Client: The target is a transcriptional regulator from a Gammaproteobacteria bacterium.

Target sequence: MSAYSTIITRNATAASQLLKAVANPNRLMILSQLRLLGGQSASQLLTNLSLSQPALSQHLAIMLDEGLIAKEKKGKVTHYRINAGVVSELLELLDRHFSQSL

Starting binder: SRERRVLREIIEIVEEAMRRRASPEGRRRVLREVRRRAKAAGIMLLIALEAIAEAARRAGVEDPRDWARAFQEVNEED

Folding the sequences together gives this model.
């Protein structure tokens, strides 16, 4: 029986894929800025980050493919926003945890 | 470390401005100082933005979005 699916298998795979997609310092930084500022263009993201444009483009593509962020058009300029509410909650948790060391 | 000390200073400066309910112009003046200190210490501006969010938590400011966007505007002046 090759087509079975269980709640545990489906949830574990999806959760693992989500965690794997956020498990990168640069992607966490991009997501942190999006959480704090809302939708942002690539140019706005580059202003606050120490990333090259090609590196940013690669990370945005990965997060788009994994559904972590979504594109939205504001006029002729593409903006990116967080698409998954659980990502915002995870970032908030991490932010509270690590800010305690300040 | 020097970076940790500068971050604490940034948090304190912003927290004080939030507690005294700085005007929009006062807020912008404070955020230009934050940018200056971050750049002088080699601190990435996202890290300074996160310090502003921490200052909001300490000051009891529920939503720091206005301060965060003002910081973005200050960073875009150059």
């Amino acid at each position: 029986m090759s087509a079975y699916s269980t709640i545990i298998t489906r949830n574990a795979t999806a959760a693992s894929q989500l965690l794997k997609a956020v498990a990168n310092p640069n992607r966490l930084m991009i997501l942190s800025q999006l959480r704090l500022l809302g939708g942002q263009s690539a140019s706005q993201l580059l202003t606050n980050l120490s990333l090259s444009q090609p590196a940013l483009s690669q990370h945005l593509a990965i997060m788009l493919d994994e559904g972590l962020i979504a594109k939205e058009k504001k006029g002729k300029v593409t903006h990116y926003r967080i698409n998954a509410g659980v990502v915002s909650e995870l970032l908030e948790l991490l932010d509270r945890h690590f800010s305690q060391s300040l | 470390s020097r970076e940790r000390r500068v971050l604490r200073e940034i948090i304190e400066i912003v927290e004080e401005a939030m507690r005294r309910r700085a005007s929009p112009e006062g807020r912008r003046r404070v955020l230009r100082e934050v940018r200056r200190r971050a750049k002088a210490a080699g601190i990435m501006l996202l890290i300074a933005l996160e310090a502003i969010a921490e200052a909001a938590r300490r000051a009891g400011v529920e939503d720091p979005r206005d301060w965060a966007r003002a910081f973005q505007e200050v960073n875009e002046e150059d």

Consultant: Every structure and every effect on binding here is a computed prediction, not a measurement.

Client: The first step is M44G/Q72N/E76M. Binder Met44, in a loop, rests against target Met29, Leu49 and Ser50; on helix 4, Gln72 meets target Leu37 and Glu76 grazes target Gln44. Does this make a better binder?

Consultant: No, a far worse one is predicted, with no reliable pose. Glycine may forfeit the loop's packing, but the mutations cannot be separated.

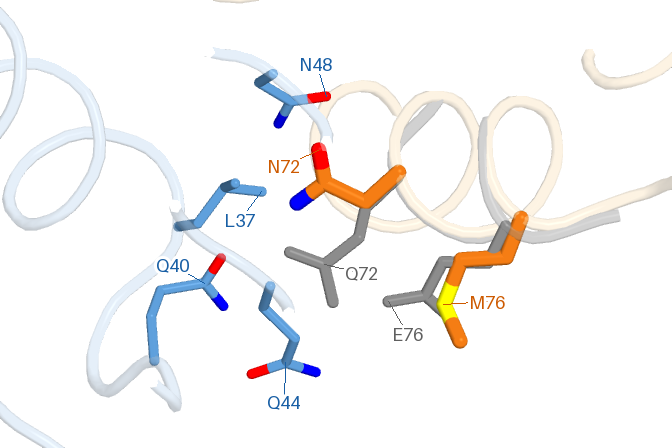
Q72N/E76M overlaid on the parent's pose near target Leu37 and Gln44, with old side chains gray, new ones orange and target residues blue. Throughout, dashed lines are the polar contacts of just the one model drawn; only those that persist from model to model count as bonds in the text.

Client: Next is E54T/A68L. Binder Glu54, on helix 3, hydrogen-bonds to target Ser99; Ala68, on helix 4, hardly reaches target Leu36 and Leu37. Where does this land relative to the parent?

Consultant: Above it in predicted binding, so it becomes the parent. Thr54 gives up the bond, but Leu68 packs against target Leu36, plausibly covering that hydrophobic patch better.

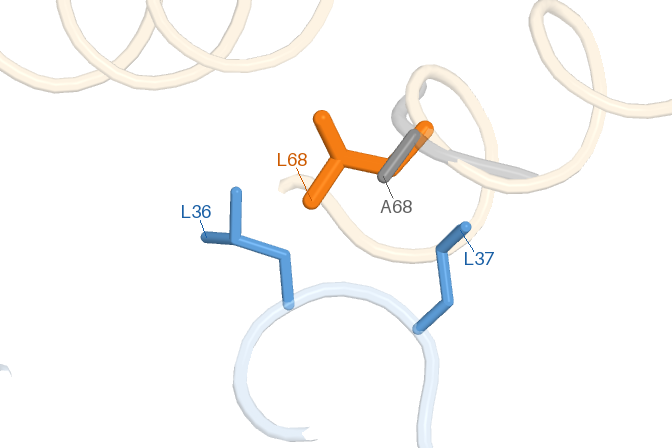
A68L beside target Leu36 and Leu37.

Client: In L46H/E76D, binder Leu46, on helix 3, contacts target Met29, Gln33, Asn48 and Leu49, while Glu76 now bonds to target Gln44. Does binding match, exceed or fall short of the parent's?

Consultant: It is predicted to fall far short, without a dependable pose. Polar histidine may suit that partly greasy site poorly.

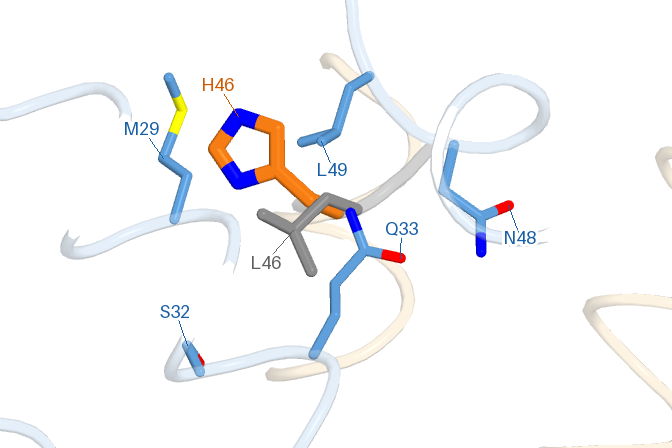
L46H among target Met29, Gln33, Asn48 and Leu49.

Client: With R58H/Q72F, binder Arg58, on helix 3, brushes target Leu102; Gln72 touches target Leu37 and hydrogen-bonds to Asn48 and the Gln44 backbone. Would weaker binding be expected?

Consultant: Yes, much weaker binding is predicted, and no clear pose emerges. Phenylalanine cannot make glutamine's hydrogen bonds, which may matter.

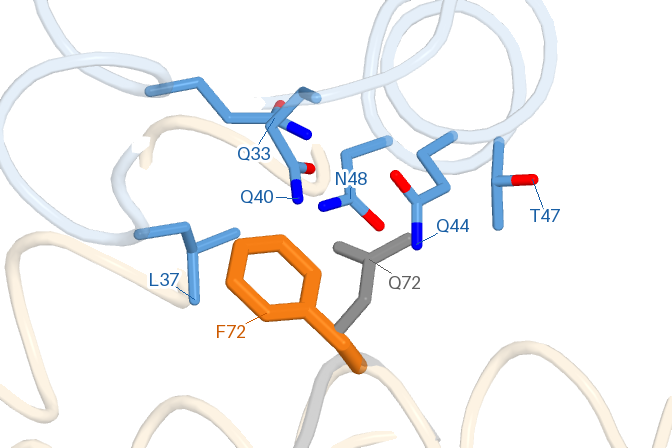
Q72F overlaid on the parent's pose near target Leu37, Gln44 and Asn48.

Client: M44I/L45H/Q72A revisits binder Met44 and Gln72, and replaces Leu45, which lies on helix 3 against target Asn48. How is the favorability of binding affected?

Consultant: It drops sharply in the prediction, leaving the placement uncertain. Alanine lacks glutamine's reach and amide, though either other mutation could contribute.

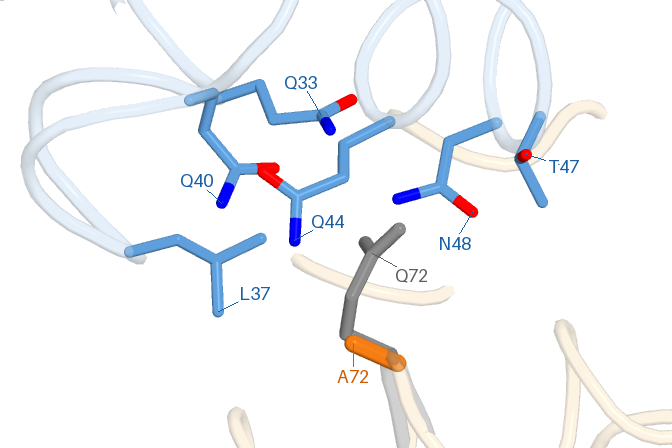
Q72A overlaid on the parent's pose near target Leu37 and Asn48.

Client: I47L/E50K changes helix 3. Binder Ile47 has no steady contact, and Glu50 hydrogen-bonds to target Ser32. Is this a better binder?

Consultant: Yes, it is predicted to be, and becomes the parent. Leu47 still has no steady partner, while Lys50 forms a salt bridge with target Asp95. Charge complementarity is the likely, though unisolated, explanation.

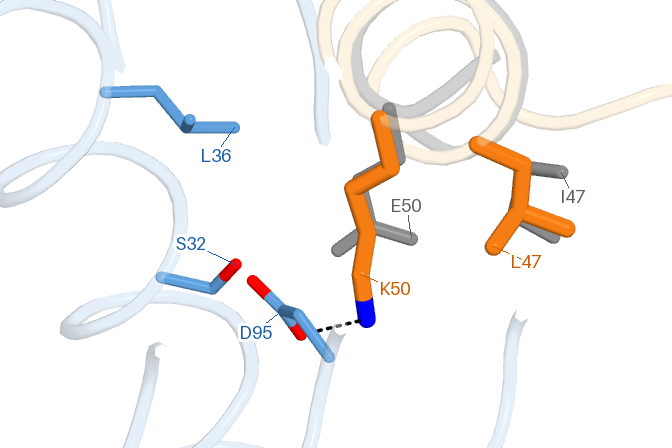
I47L/E50K with target Ser32, Leu36 and Asp95.

Client: For L45N/T54Y, binder Leu45 leans on target Asn48 and Thr54 skims target Ser99. Where does this variant land?

Consultant: Below the parent in predicted binding. Asn45 bonds to target Asn48 and the Thr47 backbone, and Tyr54 meets target Ser99 and Leu102. Packing lost elsewhere, including binder Met44 against target Ser50, may outweigh those gains.

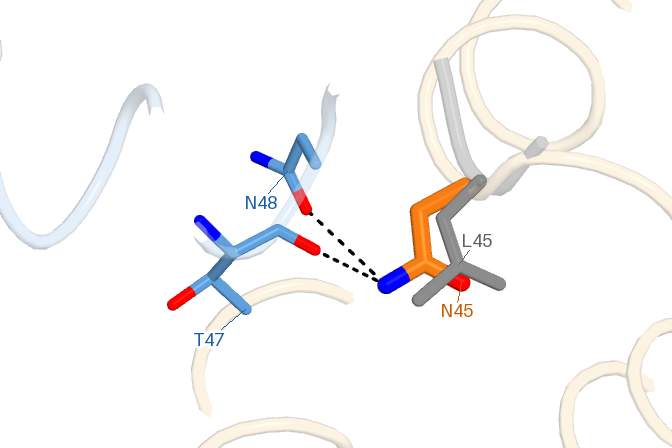
L45N beside target Thr47 and Asn48.

Client: L46Y/K50Y replaces the leucine against target Met29, Gln33 and Leu49, and the lysine paired with target Asp95. Is the parent's binding retained?

Consultant: It is predicted to fall short. Tyr46 adds a hydrogen bond to target Ser32, and Tyr50 bonds to target Asp95, but these may not repay the lost salt bridge.

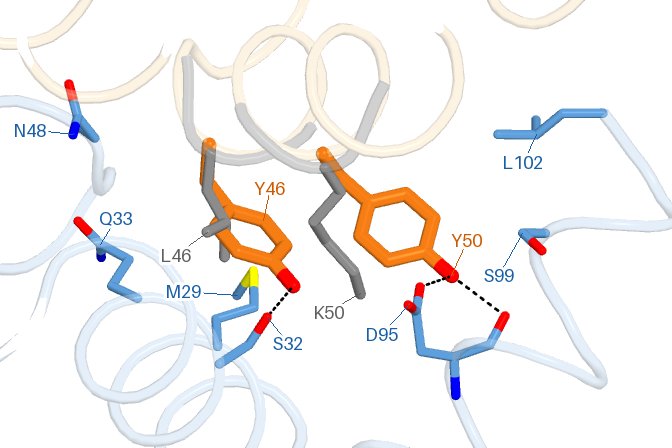
L46Y/K50Y with target Met29, Ser32, Asp95 and Ser99.

Client: In L49Y/R58K, the binder's own Leu49, on helix 3, touches target Leu36 and Leu37, while Arg58 grazes target Leu102. Is weaker binding predicted here?

Consultant: Yes, weaker binding is expected. Tyr49 contacts target Gln33, Leu37 and Asn48, and Lys58 has no steady partner. Binder Asn75 loses its bond to target Asn48, suggesting the ring disturbs its neighbors.

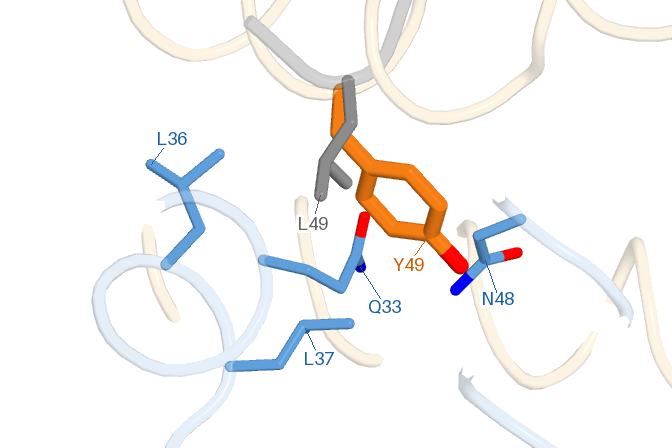
L49Y among target Gln33, Leu36, Leu37 and Asn48.

Client: Q72R/E76D alters binder Gln72, which touches target Leu37 and bonds to Asn48, and Glu76, bonded to target Gln44. What happens to the favorability of binding?

Consultant: The computed favorability falls steeply. Arg72 bonds to target Gln40 instead, Asp76 scarcely reaches the target, and binder Met44 loses its packing. The longer arginine may shift the interface.

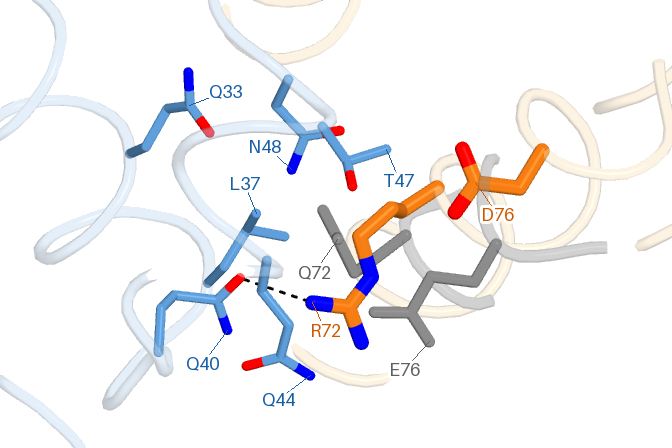
Q72R/E76D near target Gln40, Gln44 and Asn48.

Client: K50E/Q72R pairs that arginine with reversing the charge facing target Asp95. Does this improve the binder?

Consultant: No, it is predicted to be far worse, with no trustworthy pose. Earlier parents docked with Glu50, so I suspect Arg72 compounds the loss of the salt bridge.

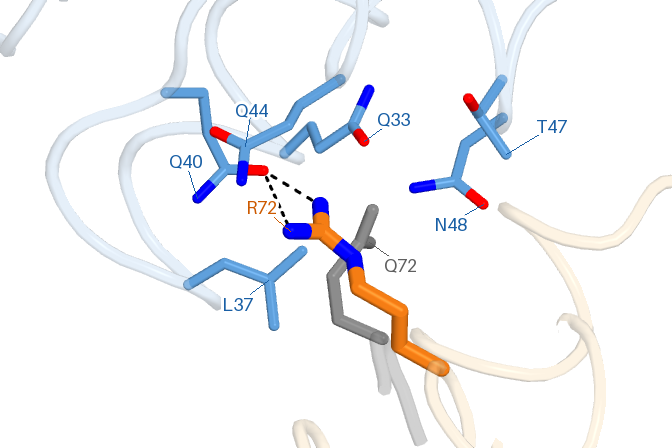
Q72R near target Leu37, Gln40 and Asn48.

Client: R69W/V74I/E76D sits on helix 4. Binder Arg69 bonds to the target Leu37 backbone, Val74 has no steady contact, and Glu76 bonds to target Gln44. Where does it land?

Consultant: Above the parent in predicted binding, and it is carried forward. Trp69 and Asp76 keep those bonds and add packing against the same partners, while Ile74 makes no lasting contact. Tryptophan covering target Leu37 plausibly helps, though no mutation is isolated.

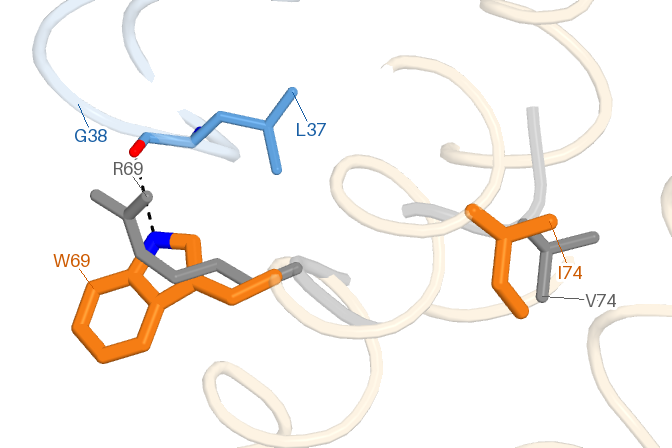
R69W/V74I with target Leu37 and Gly38.

Client: In L49T/Q72Y/D76L, binder Leu49 and Gln72 both touch target Leu37, while Gln72 and Asp76 bond to target Asn48 and Gln44 respectively. Does it match, exceed or trail the parent?

Consultant: Predicted binding trails far behind, and the pose is unresolved. Removing both polar groups while shrinking a hydrophobic contact probably costs too much.

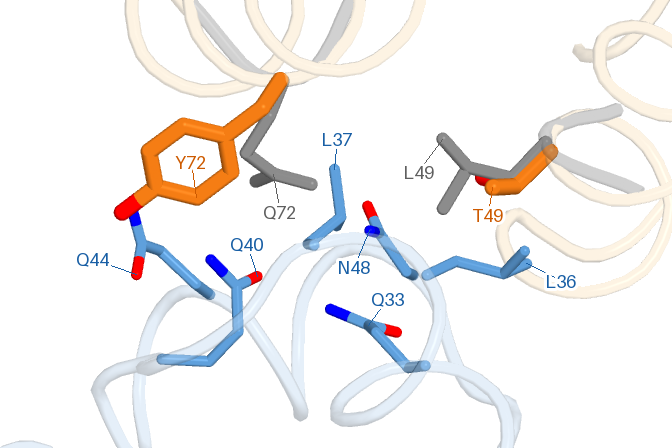
L49T/Q72Y overlaid on the parent's pose near target Leu37 and Asn48.

Client: L46F/L49V changes two binder leucines, the first against target Met29, Gln33 and Leu49, the second against target Leu37. Is weaker binding to be expected?

Consultant: Yes, far weaker binding is predicted. Without a credible pose, I can only suggest that phenylalanine is too bulky or valine too short.

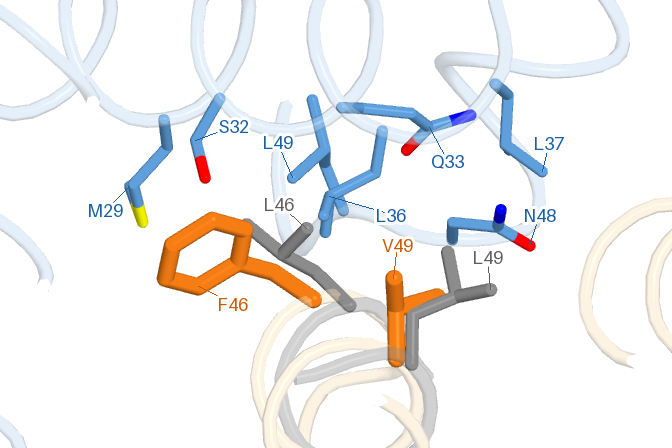
L46F/L49V near target Met29, Gln33 and Leu37.

Client: L45F/L46E replaces two leucines whose backbones both hydrogen-bond to that of target Asn48. How does the favorability of binding respond?

Consultant: It is predicted to go down greatly. Phe45 touches target Gln33, Leu37 and Asn48, and Glu46 bonds to target Ser32, but both backbone bonds vanish. A charge beside target Met29 may pull this segment out of register.

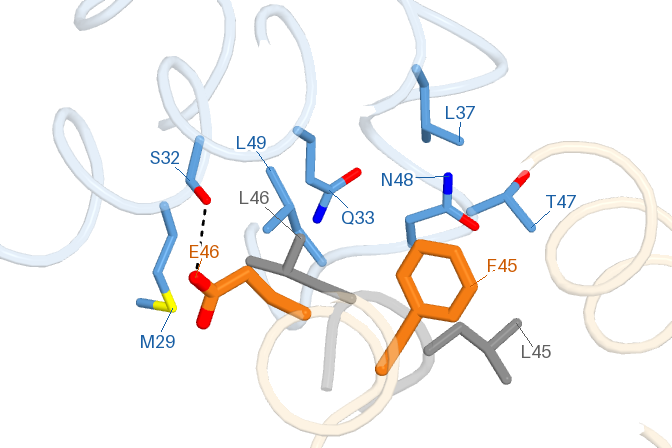
L45F/L46E with target Met29, Ser32, Leu37 and Asn48.

Client: For W69Y/D76R, binder Trp69 covers target Leu37 and bonds to its backbone, while Asp76 bonds to target Gln44. Is the result a better binder?

Consultant: No, a much worse one is predicted. Tyr69 keeps the packing without the bond, Arg76 finds no steady partner, and binder Leu45 and Gln72 lose their bonds to target Asn48. That thinner network probably explains it.

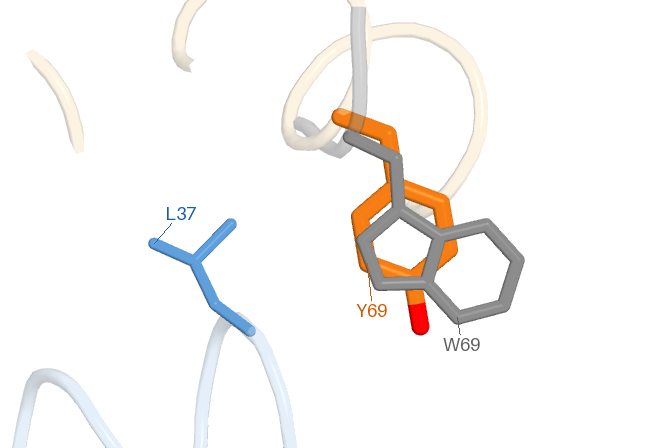
W69Y beside target Leu37.

Client: L46M/N75T changes binder Leu46, against target Met29, Gln33 and Leu49, and helix 4's Asn75, bonded to target Asn48. Where does it stand against the parent?

Consultant: Far below it in predicted binding. Met46 keeps leucine's contacts and adds others, but Thr75 hardly reaches target Asn48, and binder Leu45 and Asp76 lose their hydrogen bonds. Extra packing apparently cannot compensate.

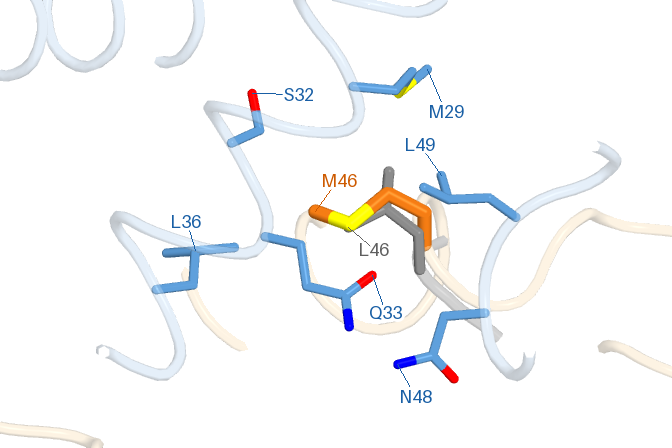
L46M among target Met29, Ser32, Gln33 and Leu49.

Client: Which design is best overall?

Consultant: The one carrying I47L/E50K/E54T/A68L/R69W/V74I/E76D, with a confidently modelled interface and far better predicted binding than the start.

Final binder: SRERRVLREIIEIVEEAMRRRASPEGRRRVLREVRRRAKAAGIMLLLALKAIATAARRAGVEDPRDWLWAFQEINDED

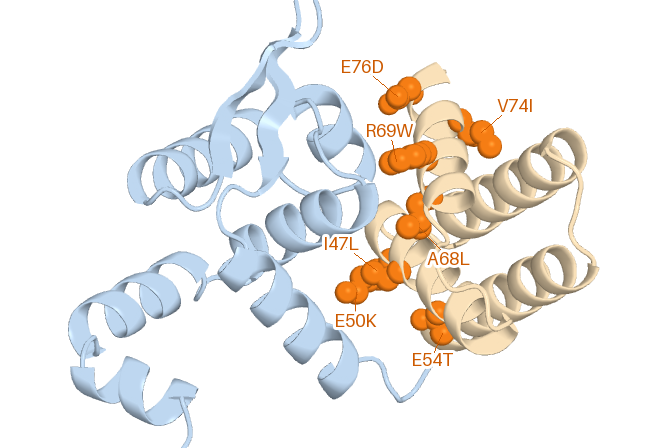
The final complex, with the target pale blue, the binder pale orange and side chains differing from the start as orange spheres.

Client: What does this target want from a binder?

Consultant: The predictions favor hydrogen bonds around target Asn48, supplied by the backbones of binder Leu45 and Leu46 and the amides of Gln72 and Asn75. They also favor hydrophobic cover: binder Met44 and Leu46 on target Met29 and Leu49, and binder Leu49, Leu68 and Trp69 on target Leu36 and Leu37. Lysine at binder position 50 suits target Asp95, and an acidic residue at 76 suits target Gln44.

They disfavor replacing binder Leu46 or Gln72: every such variant fares worse, as do those changing binder Met44, Leu45 or Leu49, though always alongside other mutations. Extra bulk or new hydrogen bonds look unhelpful when they displace these contacts.